Q: The target is a toxin, with this sequence: MANYKLTNKAVQDLTNIWDYTFDKWSEDQADKYYNLLLDTCRDIANNPKLGKNYEGVRPDLFGLKTNRHIVFYRKLDDSIVEITRILHDRMDLKNRISE

The starting binder is a nanobody: QVQLQESGGGLVQAGGSLRLSCAASGRGSSLSVMGWYRQAPGKEREFVATILSDGSTYYADSVKGRFTISRDNAKNTVYLQMNSLKPEDTAVYYCAAARPYYGLSVELIRQLMQYWGQGTQVTVSS

Modelled complex:
């Protein structure tokens, strides 16, 4: 299985998404969506070509949309991706990614 | 929001024992992954032990055979029994927890700790 890493901000993004989903819908939906987002991270690690280029936001940035969120990543080397952020698709991506 | 509160730290002589506790509270506080990390001054935070909701446990090599992690799911509490303490065990000990992910690996467990306590000081005198 291909490896990936999560930044501290990406882990915090996952946590905030769980909390929001819990408040909006239910614990079951929050758990399901949390697992879906982590499955997306695994899918990216297995095939980093899945994402689109987001060079307009930041050089060497890629993203794969899952439901209403984009899983952002960069390639650290030939075999490792780093998940940098997981942000809602309606967010100000340039501002949030520079945080 | 889940909150983690550690207790049980203190000063102990080498060879002694301490028992740390960490209680989880707040919404969605039934967490499948709980564990302990520690940080000595000037060093990186390091993994100590993890326990899953099914009772599976994992330990750092430096503590294996001396420390025992356990949990009480009804109280949402995790414990770390520390025996045969050495001066190199001196550190701030942090409780950490994460939500379940069915695709877990050992490496991923260490990255996915989402909730952290404030820490409790353990000092082992020679």
């Amino acid at each position: 299985m291909a490896n990936y890493k999560l930044t501290n901000k990406a882990v915090q993004d996952l946590t905030n998404i769980w909390d929001y989903t819990f408040d909006k819908w239910s614990e079951d939906q929050a758990d399901k969506y949390y697992n879906l987002l982590l499955d997306t991270c695994r899918d990216i690690a297995n095939n980093p070509k899945l994402g689109k280029n987001y060079e307009g936001v930041r050089p060497d940035l890629f993203g794969l949309k899952t439901n209403r969120h984009i899983v952002f990543y960069r390639k650290l080397d030939d075999s490792i991706v780093e998940i940098t952020r997981i942000l809602h698709d309606r967010m100000d991506l340039k501002n949030r990614i520079s945080e | 929001q889940v909150q983690l509160q550690e207790s049980g730290g203190g000063l102990v002589q080498a060879g002694g024992s301490l028992r740390l506790s960490c209680a989880a509270s707040g919404r969605g506080s039934s967490l499948s992954v709980m564990g302990w990390y520690r940080q000595a001054p000037g060093k990186e935070r390091e993994f100590v032990a993890t326990i899953l909701s099914d009772g599976s446990t994992y330990y750092a090599d430096s503590v294996k055979g001396r420390f025992t992690i356990s949990r009480d799911n009804a109280k949402n509490t995790v414990y770390l029994q520390m025996n045969s303490l050495k001066p190199e065990d001196t550190a701030v000990y942090y409780c950490a927890a994460a939500r379940p992910y069915y695709g877990l690996s050992v490496e991923l467990i260490r990255q996915l700790m989402q909730y952290w306590g404030q820490g409790t000081q353990v000092t082992v005198s020679s």

How does it sit?

A: Mostly against target helices. Numbering each chain sequentially, its CDR3 loop, from Arg99 to Tyr115, covers target residues including Tyr4, Trp18, Tyr34 and Leu38, while CDR1's Arg27 reaches target Phe22 and Asp23. All structures and outcomes here come from computation, not measurement.

Q: Binder Leu108 rests against target Tyr4. Does L108I outperform the starting baseline?

A: No, predicted performance is on par, so Leu108 stays. Isoleucine meets the same ring, suggesting either hydrophobic shape fits.

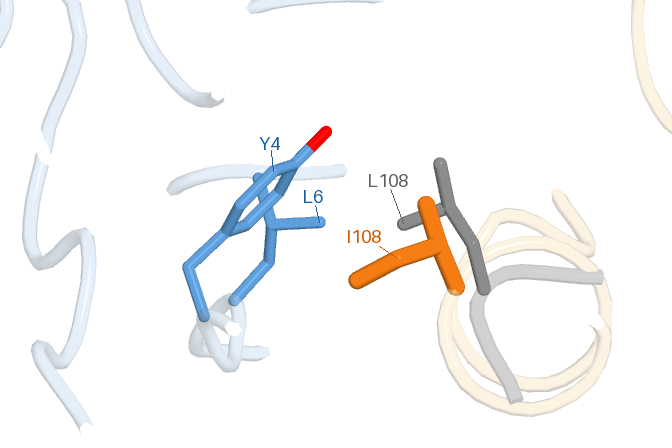
L108I near target Tyr4 and Leu6, with the old side chain gray, the new orange and target residues blue. The close-ups each come from a single predicted structure, whose polar contacts are dashed; the text goes by what most predictions agree on, which may be fewer bonds.

Q: Binder Tyr101 hydrogen-bonds to target Leu38 and Asp39, Met113 grazes target Val11, and Gln114 bonds to target Thr15 and Tyr34. Does Y101F/M113I/Q114W bind more tightly?

A: No, predicted binding is weaker, with no reliable pose. Removing hydrogen-bonding groups or adding bulk might be responsible.

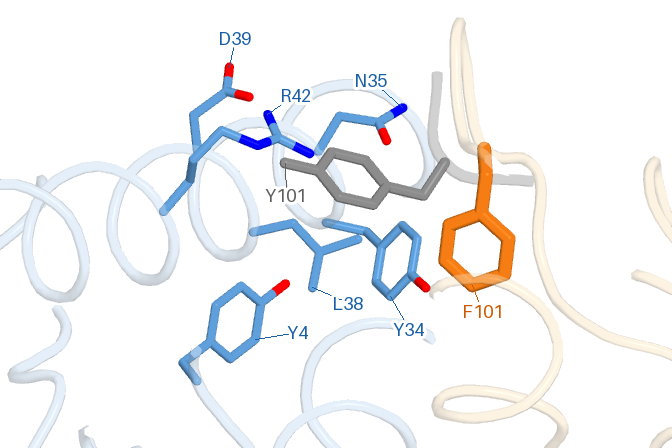
Y101F near target Asn35, Leu38 and Asp39.

Q: Binder Arg99 lies against target Trp18 and Tyr34. Is binding gained or reduced with R99Y, L108I and Q114G together?

A: Gained, in the prediction, and this mutant becomes the baseline. Tyr99 keeps both aromatic partners, adds target Thr15 and hydrogen-bonds to target Asp19, while Gly114 makes little contact. Binder Arg27 and Ser30 also gain contacts. Tyrosine plausibly helps, though its effect isn't isolated here.

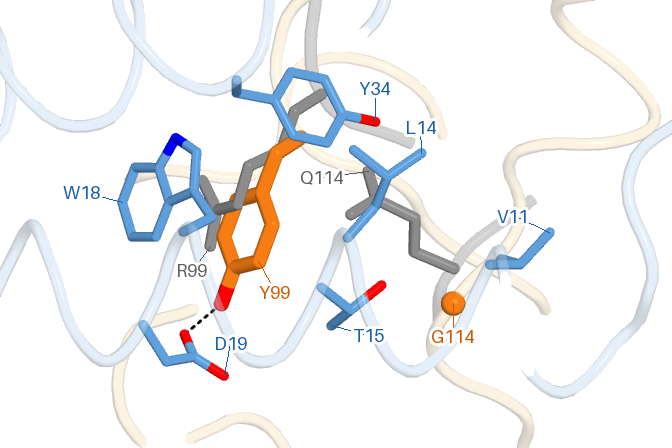
R99Y and Q114G near target Thr15, Trp18, Asp19 and Tyr34.

Q: Binder Arg27 now forms salt bridges with target Asp19 and Asp23, Gly103's backbone bonds to target Arg42, and Leu112 touches target Leu38. Is R27H/G103Q/L112Q a stronger binder?

A: No, it is predicted to be far weaker and cannot be placed reliably. Losing positive charge, backbone freedom or hydrophobic packing could each contribute.

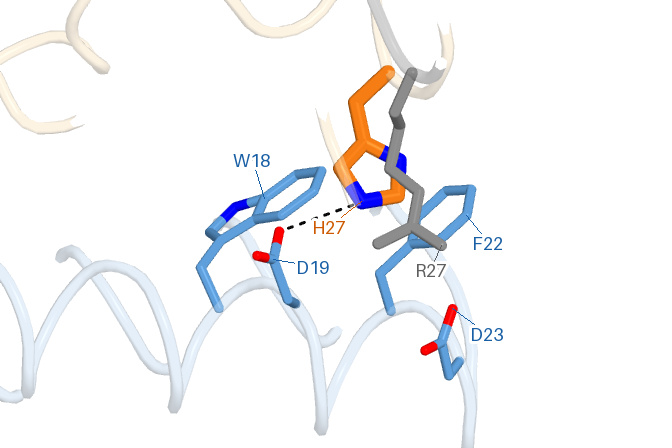
R27H near target Trp18, Asp19, Phe22 and Asp23.

Q: Binder Tyr99 contacts target Thr15, Trp18, Asp19 and Tyr34. Would Y99T improve, impair or maintain binding?

A: It is expected to impair it. Threonine still touches both aromatics and hydrogen-bonds to target Tyr34, but seems too short to reach the aspartate.

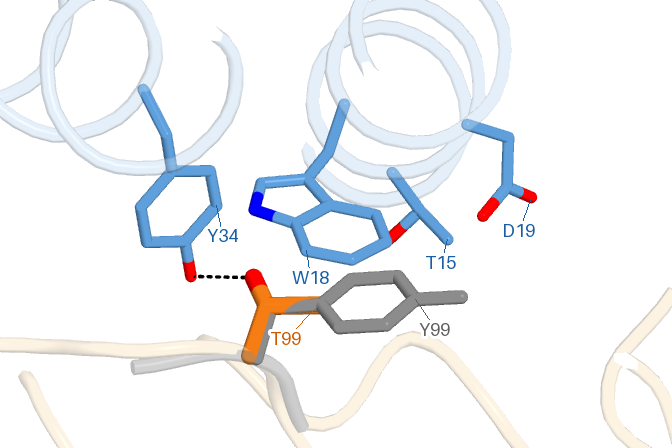
Y99T near target Trp18, Asp19 and Tyr34.

Q: Suppose L112Y replaces the binder leucine lying against target Leu38. What happens?

A: Predicted binding weakens sharply. No dependable pose emerges, but tyrosine may be too large or polar for this hydrophobic spot.

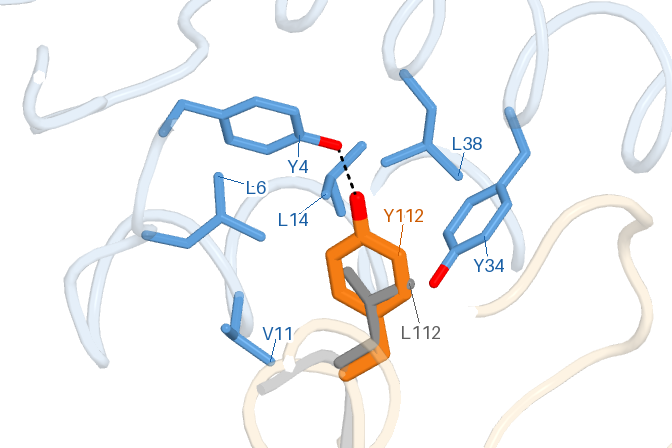
L112Y near target Leu6, Tyr34 and Leu38.

Q: Binder Arg27 pairs with the target aspartates, Ser30 touches target Trp18 and hydrogen-bonds to target Glu27, and Gly114 skims the surface. Does R27E/S30D/G114K outperform the baseline?

A: No, it is predicted to underperform badly, and its placement is uncertain. The new acids would face an acidic target patch, so repulsion is plausible, though the lysine may also matter.

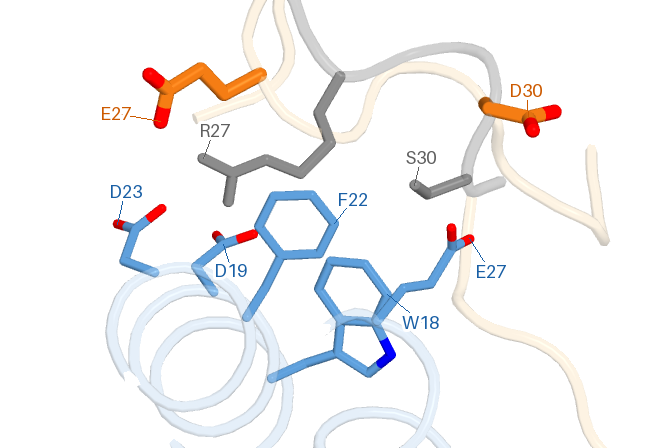
R27E and S30D, overlaid on the baseline pose, near target Asp19, Asp23 and Glu27.

Q: Does S30E alone, replacing that serine beside target Trp18 and Glu27, bind more tightly?

A: No, modelled binding is weaker. The serine's contacts disappear, and the glutamate sits close to target Glu27, where like charges probably repel.

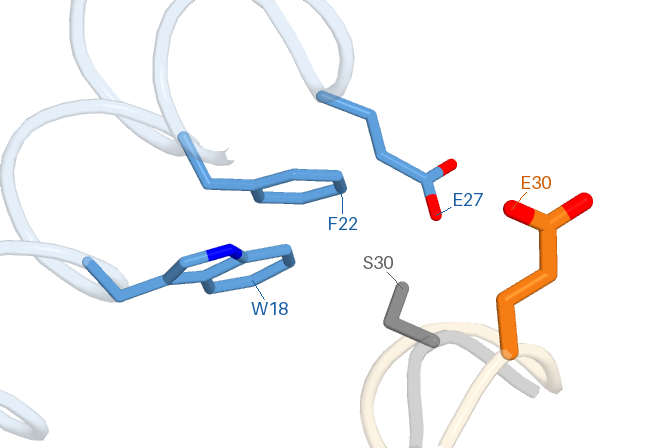
S30E near target Trp18, Phe22 and Glu27.

Q: Binder Tyr99 bonds to target Asp19, Pro100 touches target Asp31, and Tyr102 contacts target Asn35. Is binding gained or reduced with Y99F/P100V/Y102H?

A: Reduced, by prediction. Phe99 keeps the aromatic contacts but has no hydroxyl for the aspartate, Val100 only brushes target Asn35, and His102 finds no lasting partner. Any of these losses could matter.

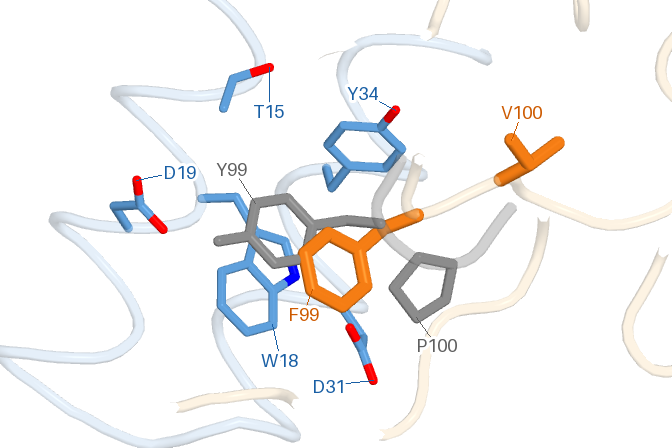
Y99F and P100V near target Trp18, Asp19, Asp31 and Tyr34.

Q: Is Y99I, replacing the ring that spans target Trp18, Asp19 and Tyr34, a stronger binder?

A: No, it is computed to be weaker. Isoleucine preserves much of the packing but loses target Asp19, and binder Arg27 and Ser30 lose contacts too. Hydrophobicity alone apparently cannot replace tyrosine's reach and hydroxyl.

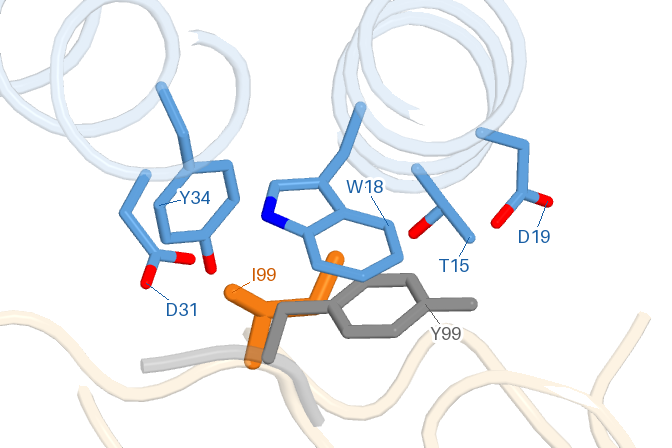
Y99I near target Thr15, Trp18, Asp19 and Tyr34.

Q: Binder Arg27 bridges target Asp19 and Asp23, while Tyr101 grazes target Asn35 and Tyr102 bonds to it. Would R27K/Y101F/Y102G improve, impair or maintain binding?

A: The prediction is that it impairs it. Lys27 keeps target Phe22 and Asp23 but loses Trp18 and Asp19. Phe101 leans on target Asn35, and Gly102 disengages. Arginine's broad charged group may span the patch better than lysine, although the mutations aren't separated.

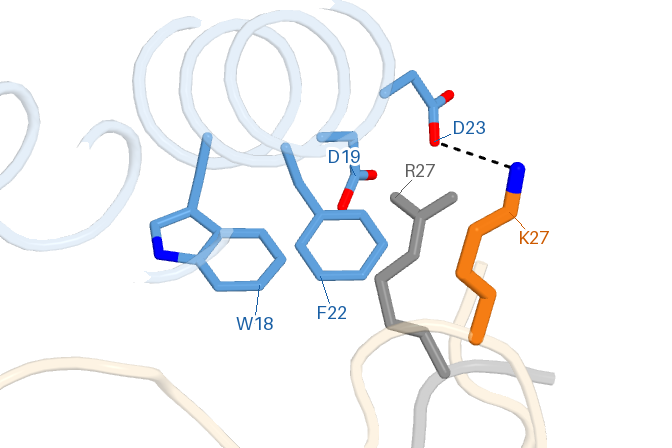
R27K near target Trp18, Asp19, Phe22 and Asp23.

Q: Suppose P100N, Y101N and L112D are introduced, where the binder meets target Asp31, Asn35 and Leu38 respectively. What happens?

A: Binding is expected to weaken greatly, with no trustworthy pose. Putting a charge against leucine is probably costly, and losing proline may loosen the loop.

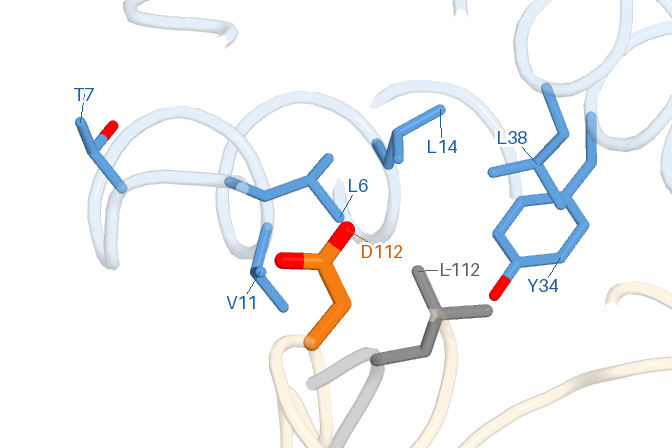
L112D, overlaid on the baseline pose, near target Leu6, Leu14 and Leu38.

Q: Binder Leu104 only brushes target Tyr4, Leu38 and Arg42. Does L104G outperform the baseline?

A: Yes, by a large predicted margin, and it becomes the new baseline. Gly104 has no stable contact itself, but binder Tyr101 gains packing against target Asn35 and a hydrogen bond to target Leu38's backbone, while Tyr99's backbone bonds to target Tyr34. Some other contacts go, yet glycine may let the loop settle more favorably.

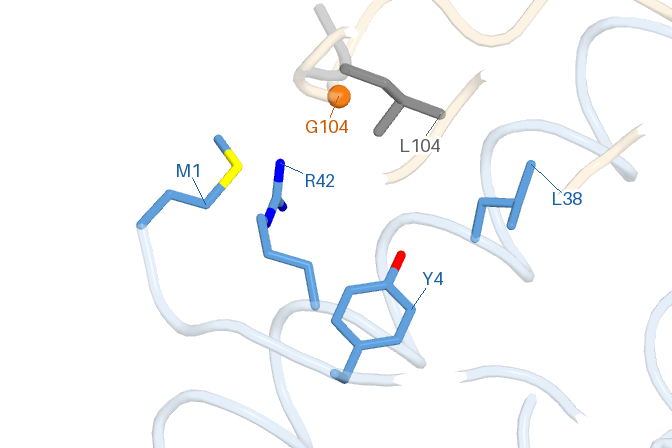
L104G near target Tyr4, Leu38 and Arg42.

Q: Binder Arg27 holds its salt bridges, Gly104 has no partner, and Ile108 touches target Tyr4. Is R27I/G104N/I108R a stronger binder?

A: No, far weaker in the prediction. The pose shifts, and although Arg108 hydrogen-bonds to target Asn3 and Tyr4, neither Ile27 nor Asn104 makes steady contact. The new bonds apparently cannot offset losses such as the salt bridges.

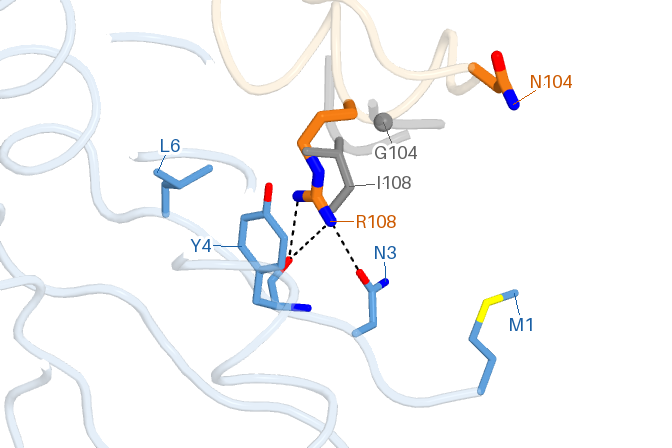
I108R and G104N near target Asn3, Tyr4 and Leu6.

Q: Binder Tyr99 still lies against target Trp18, Asp19 and Tyr34. Would Y99E improve, impair or maintain binding?

A: It is predicted to impair it severely, leaving no convincing pose. Glutamate gives up the ring and probably repels target Asp19.

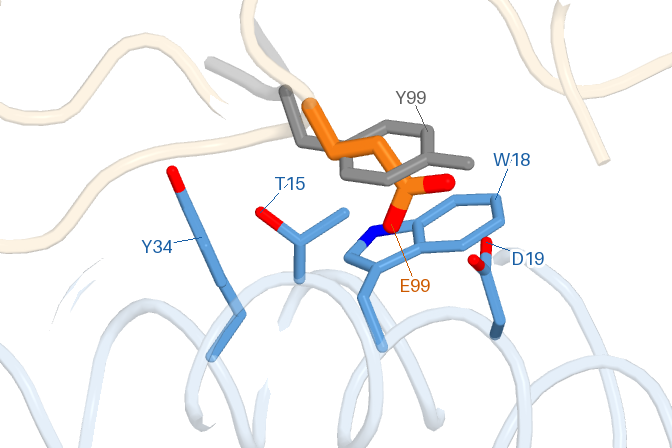
Y99E, overlaid on the baseline pose, near target Trp18, Asp19 and Tyr34.

Q: Binder Ser30 bonds to target Glu27, Tyr99 bonds to target Asp19, and Gly104 is free. What would S30N/Y99I/G104Y do?

A: Modelled binding drops steeply. Asn30 and Tyr104 find no steady partners, and both Ile99 and binder Arg27 lose target Asp19. A poorer hold on the acidic patch may combine with reduced loop flexibility.

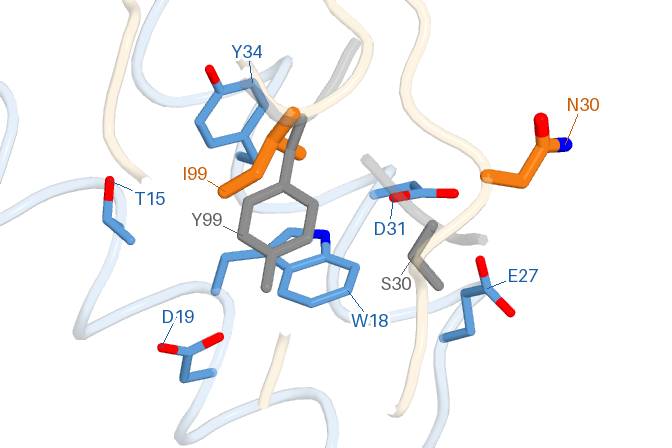
Y99I and S30N near target Trp18, Asp19, Glu27 and Tyr34.

Q: Alongside that serine, binder Tyr101 bonds to target Leu38 and Asp39, and Gln111 to the backbone of target Tyr4 and Leu6. Does S30N/Y101I/Q111Y bind more tightly?

A: No, predicted binding is much weaker. Ile101 retains only packing against target Leu38, while Asn30 and Tyr111 hardly reach the target. Hydrogen bonds vanish at all three positions, which probably explains the decline.

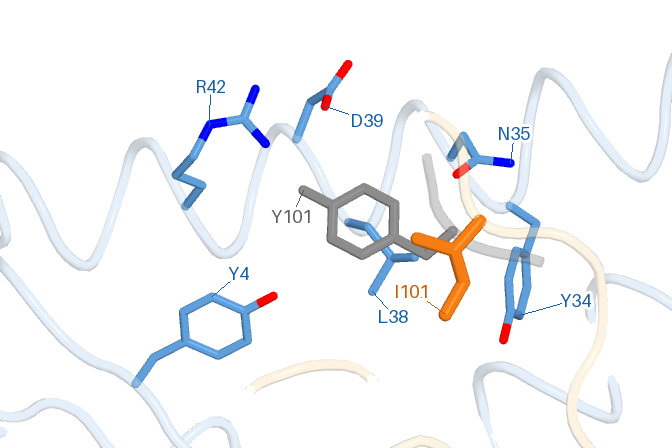
Y101I near target Asn35, Leu38 and Asp39.

Q: Which design is best overall?

A: The one carrying R99Y, L104G, L108I and Q114G, which has a confidently modelled interface and is predicted to bind far better than the start.

Its sequence is: QVQLQESGGGLVQAGGSLRLSCAASGRGSSLSVMGWYRQAPGKEREFVATILSDGSTYYADSVKGRFTISRDNAKNTVYLQMNSLKPEDTAVYYCAAAYPYYGGSVEIIRQLMGYWGQGTQVTVSS

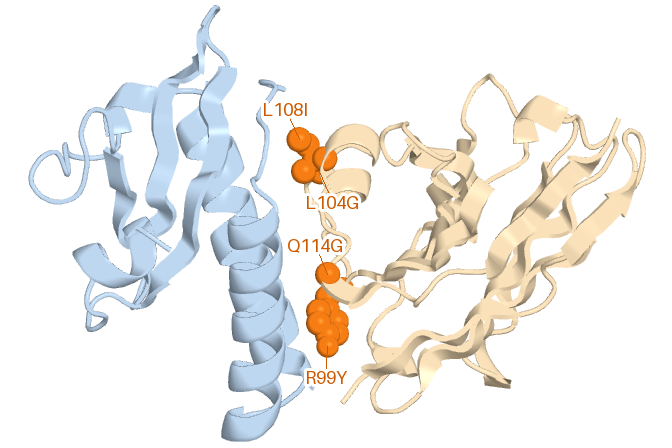
The final complex, with the target pale blue, the binder pale orange and side chains that differ from the start as orange spheres.

Q: What does this target want from a binder?

A: At the target's acidic and aromatic patch, the predictions favor binder Arg27 to bridge the aspartates, a small Ser30 to bond with target Glu27, and Tyr99 to combine aromatic packing with a hydrogen bond to target Asp19. Elsewhere they favor Leu112 against target Leu6 and Leu38, glycine at binder position 104, and either leucine or isoleucine at 108. The hydrogen bonds of binder Tyr101 and Gln111 also look worth keeping, though the evidence for them, as for Arg27, comes from combined mutations.

The predictions argue against acids facing the acidic patch, smaller side chains at binder position 99, and bulky or polar ones at 112.